Side-chain substitutions in a nanobody designed against a DUF3024 protein

The target is a DUF3024 domain-containing protein from Nocardiaceae: MSTALLPDSARVPAPESIRAALQRLDAEQARAEGVDAETPMRIVDDELEVALEYSPRSRFRFVVDEDGLTHAQYWTWCHAQQRHELEADWPVNLDDSETTARTLWQLIAQVHIAIH

The starting binder is a nanobody, numbered sequentially along its chain rather than by an antibody scheme: DVQLVESGGGLVQPGGSLRLSCAASGRTSSITVMGWFRQAPGKAREFVVAILRDGTIRDAVSLEGRFTISRDNAKNTVYLQINSLRPEDTAVYYCASSGAYLRALAENPHLYDYWGQGTLVTVSS

Predicted starting complex, target first:
């Protein structure tokens, strides 16, 4: 069941610069909270995997729409539905690694709050 | 940069059906989610149903599946089919769209950037 107005966007590889920036934010948060555990983050099949304890297969997929805008799509595994769920689809600028990483961090936080 | 125009509202009897339309124009390729809200007199705007770019549908559980969203690609139009109408369905129905989606906030009107003018549905015996 496809959306007629914008059926599919072209995927683009997750940039290492975004992974690195997000890892830095995770380290900053861990330092501020006095914990020494890091969230593992790696690029797998061109997607950015963020191995959260409560959602170890969470992934960001990056796509470009017909207007040339890049979106980050945040996917998690829903045990209740036994499928991946699209948690967010949000415009980002891949050339601004720091701002993009903060946006992804906020998306993770918003999903975490909603689940718990 | 996106314009939404609803139509199809009117007076119907309880138990009847009605189909609302929302025609989108402007930068419609940027739309990530389109949905329907309603607002009864004296109440807050309430989420009804939404459809995402990939066809995924999110509906309000409290409405018991009586509301169905669909799309016509050729016309850049979404429809809201309302079945088994009840007096409490009386409201102004609004079409809304956003270039961004957050599942946790899909029912929150603040997610949506563009709104139609609304179309009135009155269910009366």
């Amino acid at each position: 069941m496809s959306t007629a107005l914008l059926p599919d966007s072209a995927r683009v590889p997750a940039p290492e610069s975004i992974r690195a920036a997000l890892q830095r934010l995770d380290a900053e948060q861990a330092r501020a909270e006095g914990v020494d555990a890091e969230t593992p983050m790696r690029i797998v099949d061109d997607e950015l995997e963020v191995a959260l304890e409560y959602s170890p297969r969470s992934r960001f997929r990056f796509v470009v729409d017909e207007d040339g805008l890049t979106h980050a799509q945040y996917w998690t595994w829903c045990h209740a539905q036994q499928r991946h769920e699209l948690e967010a689809d949000w415009p980002v600028n891949l050339d601004d690694s720091e701002t993009t990483a903060r946006t992804l961090w906020q998306l993770i936080a918003q999903v975490h709050i909603a689940i718990h | 940069d996106v314009q939404l125009v609803e139509s199809g509202g009117g007076l119907v009897q309880p138990g009847g059906s009605l189909r609302l339309s929302c025609a989108a124009s402007g930068r419609t390729s940027s739309i990530t989610v389109m949905g329907w809200f309603r607002q009864a007199p004296g109440k807050a705007r309430e989420f009804v149903v939404a459809i995402l770019r990939d066809g995924t549908i999110r509906d309000a559980v409290s409405l018991e599946g009586r509301f169905t969203i669909s799309r016509d690609n050729a016309k850049n139009t979404v429809y809201l089919q309302i079945n088994s109408l009840r007096p409490e369905d009386t409201a102004v129905y609004y079409c809304a769209s956003s270039g961004a989606y957050l599942r946790a906030l899909a029912e929150n009107p603040h997610l949506y950037d563009y709104w139609g003018q609304g179309t009135l549905v009155t269910v009366s015996s």

All structures and effects reported here come from computational prediction, and none has been measured.

Following the substitutions G to F at position 99 and A to S at position 100, both in CDR3, the complex shows improved predicted binding. The glycine only grazes the target, whereas the phenylalanine reaches target L69, a suitable hydrophobic partner. Serine rests against target W90 as alanine did, and binder S30 gains a hydrogen bond to target D65. The new nonpolar contact may help, though neither substitution is tested alone. This mutant becomes the current lead.

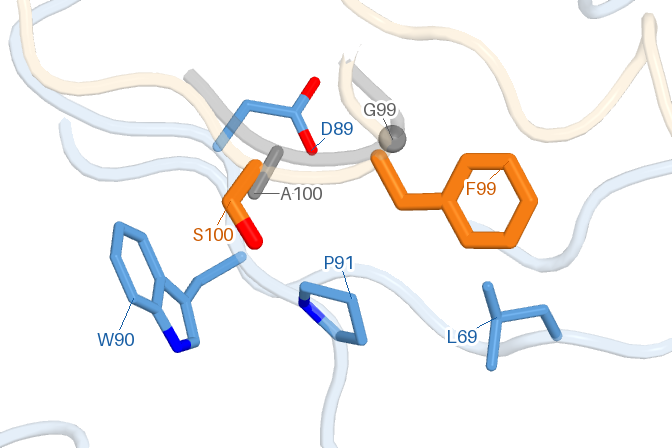
G to F at 99 and A to S at 100 near target L69 and W90, with old side chains gray, new ones orange and target residues blue. Each close-up shows one of several predicted models, with close polar atoms joined by dashes; the text follows the consensus of the predictions, so the two can differ.

One would expect the mutant with T to R at position 32, in CDR1, to bind more tightly than the current lead. Threonine merely lies against target D89. The longer, positively charged arginine forms salt bridges with target D65 and D89 and leans on H71, while binder F99 gains a backbone hydrogen bond to H71. Matching this acidic patch is the probable benefit, and R32 is carried forward.

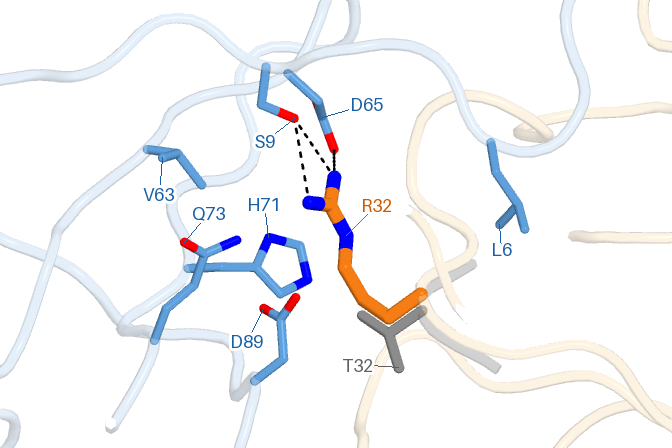
T to R at 32, with target D65, H71 and D89.

For R to D at position 53, in CDR2, the predicted binding outlook is negative. Arginine pairs with target D8, but aspartate only brushes the target's N-terminal segment. The R32 salt bridge to target D65 and the F99 hydrogen bond also disappear. A negative charge presumably suits these acidic surroundings poorly, and R53 stays.

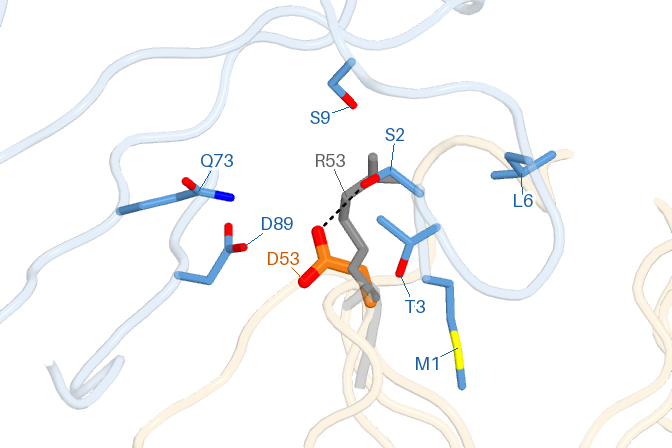
R to D at 53, with target S2, T3, L6 and D89.

Following I to L at position 31, in CDR1, modelled binding is essentially unchanged. Neither isomer makes a lasting contact with the target, so the exchange has little to disturb. The current lead keeps its isoleucine.

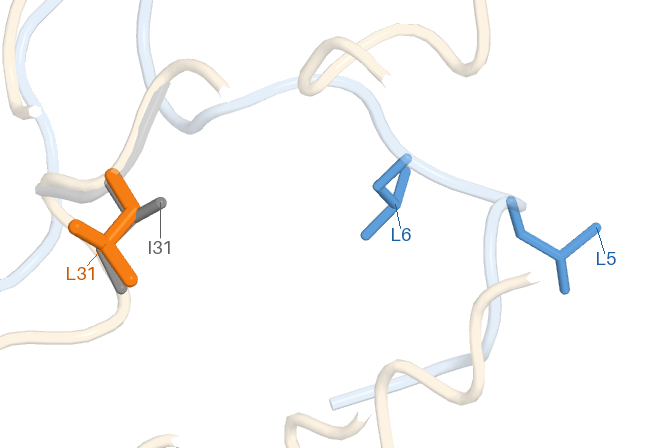
I to L at 31, with target L5 and L6.

A mutant combining R to G at position 32, R to D at 53 and S to T at 100 is expected to bind far more weakly than the current lead. The prediction finds no reliable arrangement of the complex, so new contacts cannot be described. Removing the arginines that pair with target D8, D65 and D89 is a plausible cause, although the threonine may contribute. The mutant is set aside.

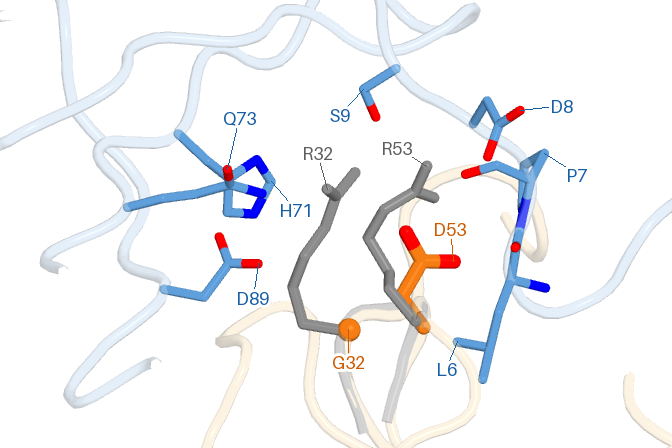
R to G at 32 and R to D at 53, laid onto the earlier design's pose near target D8, H71 and D89.

With S to Y at position 100, the computed outlook for binding is unfavorable. Tyrosine contacts target W90 just as serine does, adding no new partner, and neighboring binder F99 loses its hydrogen bond to target H71. The ring may be too bulky for the loop to sit as before. S100 is retained.

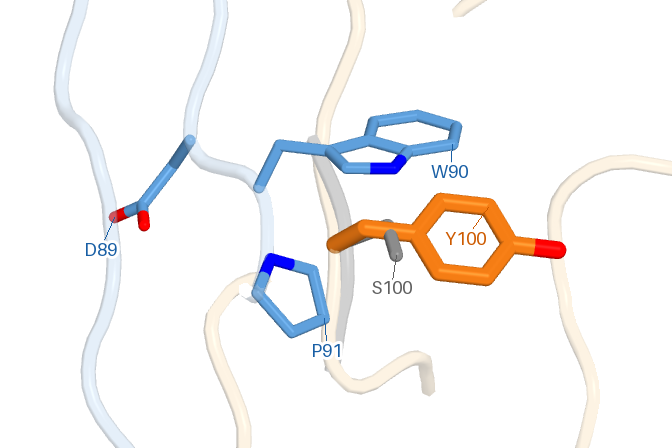
S to Y at 100, with target D89, W90 and P91.

Following S to Y at position 30, in CDR1, predicted binding is severely impaired. The small serine donates a hydrogen bond to target D65, whereas tyrosine lies against target L69 instead. Binder framework residue N73 gains a hydrogen bond to the backbone of target L5, and F99 loses its own to H71. The site seems to favor a short polar group over added hydrophobic surface, and S30 remains.

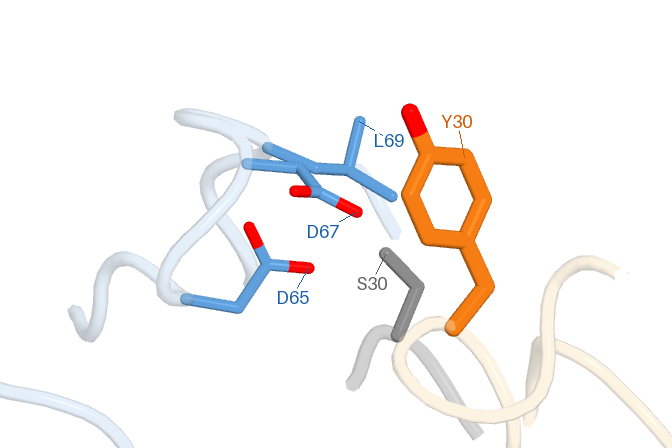
S to Y at 30, with target D65, D67 and L69.

One would expect L to I at position 52, in CDR2, together with S to L at 100, to weaken binding greatly. Either residue at 52 scarcely reaches the target, and leucine at 100 still meets target W90. Elsewhere the F99 hydrogen bond goes, while binder S30, R53 and D54 pick up contacts with target D67, S9 and W75, respectively. The contacts do not explain so large a drop, though crowding at 100 would agree with the tyrosine result. Neither substitution is kept.

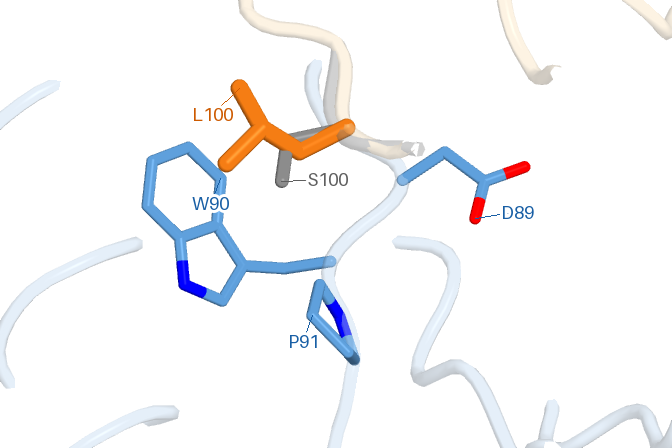
S to L at 100, with target D89, W90 and P91.

For S to R at position 29, in CDR1, with Y to R at 101, in CDR3, the predicted outlook is strongly negative. Serine hydrogen-bonds to target D67; its replacement keeps a backbone hydrogen bond there and adds a salt bridge to E66. R101 preserves the tyrosine's main-chain pairing with target D89 and adds a hydrogen bond to the backbone of L86. These apparent gains leave the decline unexplained, and show that extra arginines need not help against an acidic surface. The current lead stands.

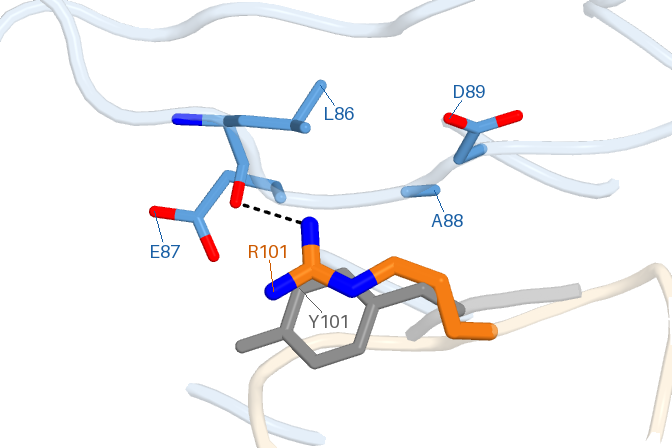
Y to R at 101, with target L86, E87, A88 and D89.

Following R to K at position 53, D to Y at 54 and L to F at 102, the complex shows about the same predicted binding. Lysine keeps the positive charge but gives up the salt bridge to target D8. Where aspartate skims target W75, tyrosine meets L6 and hydrogen-bonds to Q73. Phenylalanine retains the leucine's contacts with target A88 and W90 and extends to L107. The binder shifts on the target and loses the F99 hydrogen bond, so gains and losses may cancel. The mutant is not adopted.

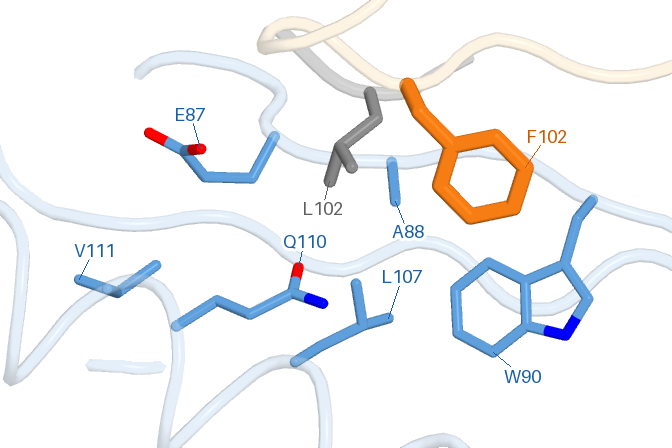
L to F at 102, with target A88, W90 and L107.

The mutant with S to V at position 30 and F to M at 99 is expected to bind much more weakly than the current lead. Valine has no hydroxyl to offer target D65. Methionine makes only glancing contacts, without the phenylalanine's hold on target L69 or its backbone bond to H71. Either loss could matter, and the first echoes the result of tyrosine at 30. Both substitutions are dropped.

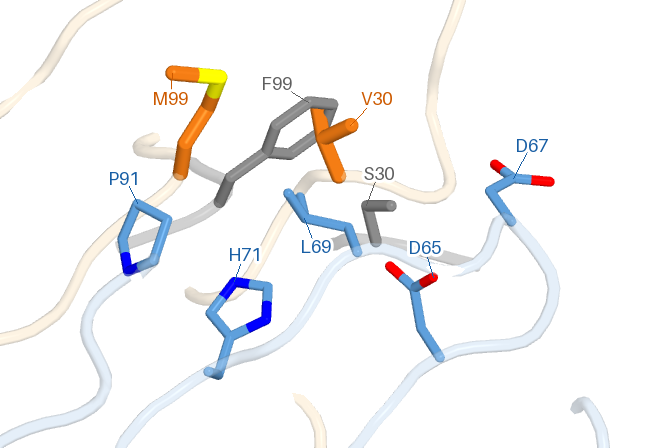
S to V at 30 and F to M at 99, with target D65, L69 and H71.

With R to H at position 53, Y to L at 101 and L to F at 111, the modelled binding outlook is negative. Histidine, shorter than arginine and mostly uncharged, lacks the salt bridge to target D8. Leucine maintains the main-chain pairing with target D89, and CDR3 position 111 has no stable target contact in either form. Binder R103 gains a salt bridge to target E85, while L102 leaves A88. The lost charge at 53 is one plausible cause, and the current lead is unchanged.

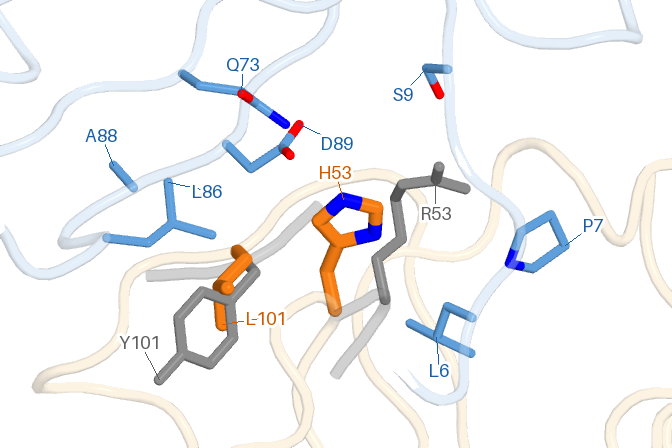
R to H at 53 and Y to L at 101, with target L6, L86 and D89.

Following R to S at position 32, R to H at 53 and A to V at 104, computed binding is impaired. Serine hydrogen-bonds to target D89 but cannot replace the arginine's salt bridges, and histidine makes no persistent contact. Valine, in CDR3, sits more firmly against target A114 than alanine does. That small gain is probably outweighed by the lost charge pairing, and none of the substitutions is carried forward.

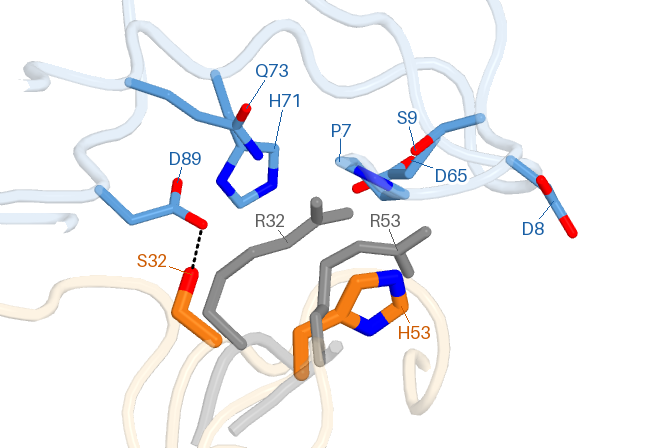
R to S at 32 and R to H at 53, with target D8, D65 and D89.

One would expect the mutant with R to Y at position 103, in CDR3, to bind far more weakly than the current lead. Arginine holds target E87 through both a salt bridge and main-chain hydrogen bonding. Tyrosine keeps the main-chain link, spreads along target L86 to D89 and hydrogen-bonds to D89, but the salt bridge is gone and the binder docks differently. Broader contact appears to be a poor substitute for the charge pair, so R103 stays.

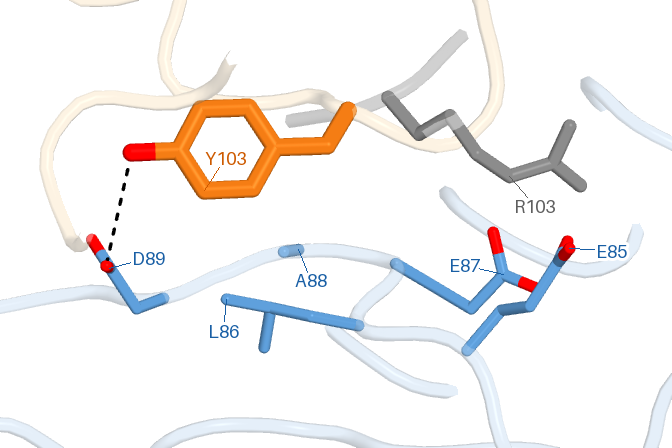
R to Y at 103, with target E85, L86, E87 and D89.

For M to S at position 34, D to I at 54 and A to S at 104, the predicted binding outlook is positive. Position 34, in CDR1, makes no steady contact before or after, and 104 still only grazes target A114. Isoleucine at 54 settles against target W75 and L86, a hydrophobic pair that aspartate hardly engages. This is the most visible gain, though it is not isolated from the other substitutions. Binder Y101 regains a contact with target A88 that the starting design had, and L102 leaves it. The R32 bridge to target D65 and the F99 hydrogen bond are lost, so neither seems essential. This mutant becomes the current lead.

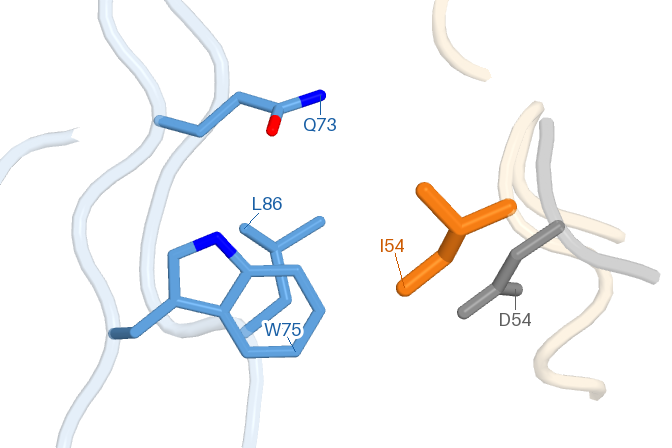
D to I at 54, with target Q73, W75 and L86.

That mutant is the best design overall, with a confidently modelled interface and far better predicted binding than the start. It carries R32, S34, I54, F99, S100 and S104: DVQLVESGGGLVQPGGSLRLSCAASGRTSSIRVSGWFRQAPGKAREFVVAILRIGTIRDAVSLEGRFTISRDNAKNTVYLQINSLRPEDTAVYYCASSFSYLRSLAENPHLYDYWGQGTLVTVSS

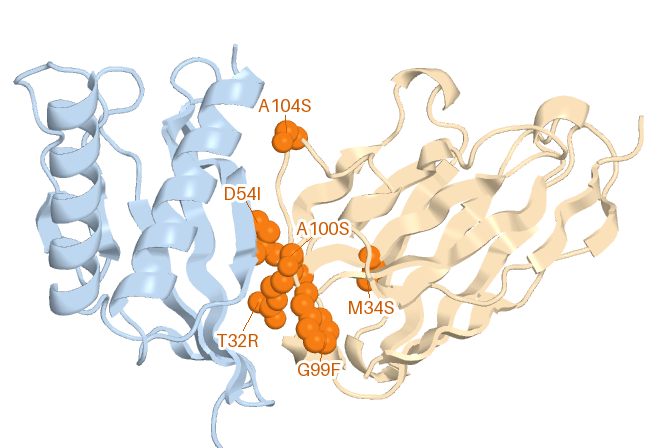
The final complex, with the target pale blue, the binder pale orange and side chains that differ from the start as orange spheres.

The predictions favor a binder that meets this target's acidic residues at specific places. In CDR1, that means small hydrogen-bonding side chains at 29 and 30 for target D67 and D65, and arginine at 32 for D89 and H71. In CDR3, binder Y101 and R103 pair through their backbones with the target strand at D89 and E87, while the R103 side chain bridges to E85 and E87. A small residue at 100 suits target W90, and leucine at 102 rests against Q110. Nonpolar side chains appear useful at 54, facing target W75 and L86, and possibly at 99, near L69, although their support comes from combined substitutions. A positive charge at 53 also seems worth keeping, even though it is not among the final design's main contacts.

The predictions argue against bulk at 100, losing the serine at 30, placing an acid at 53, removing the arginine at 32 or 103, and introducing arginines at 29 and 101 together. Additional contacts alone are no assurance of better predicted binding.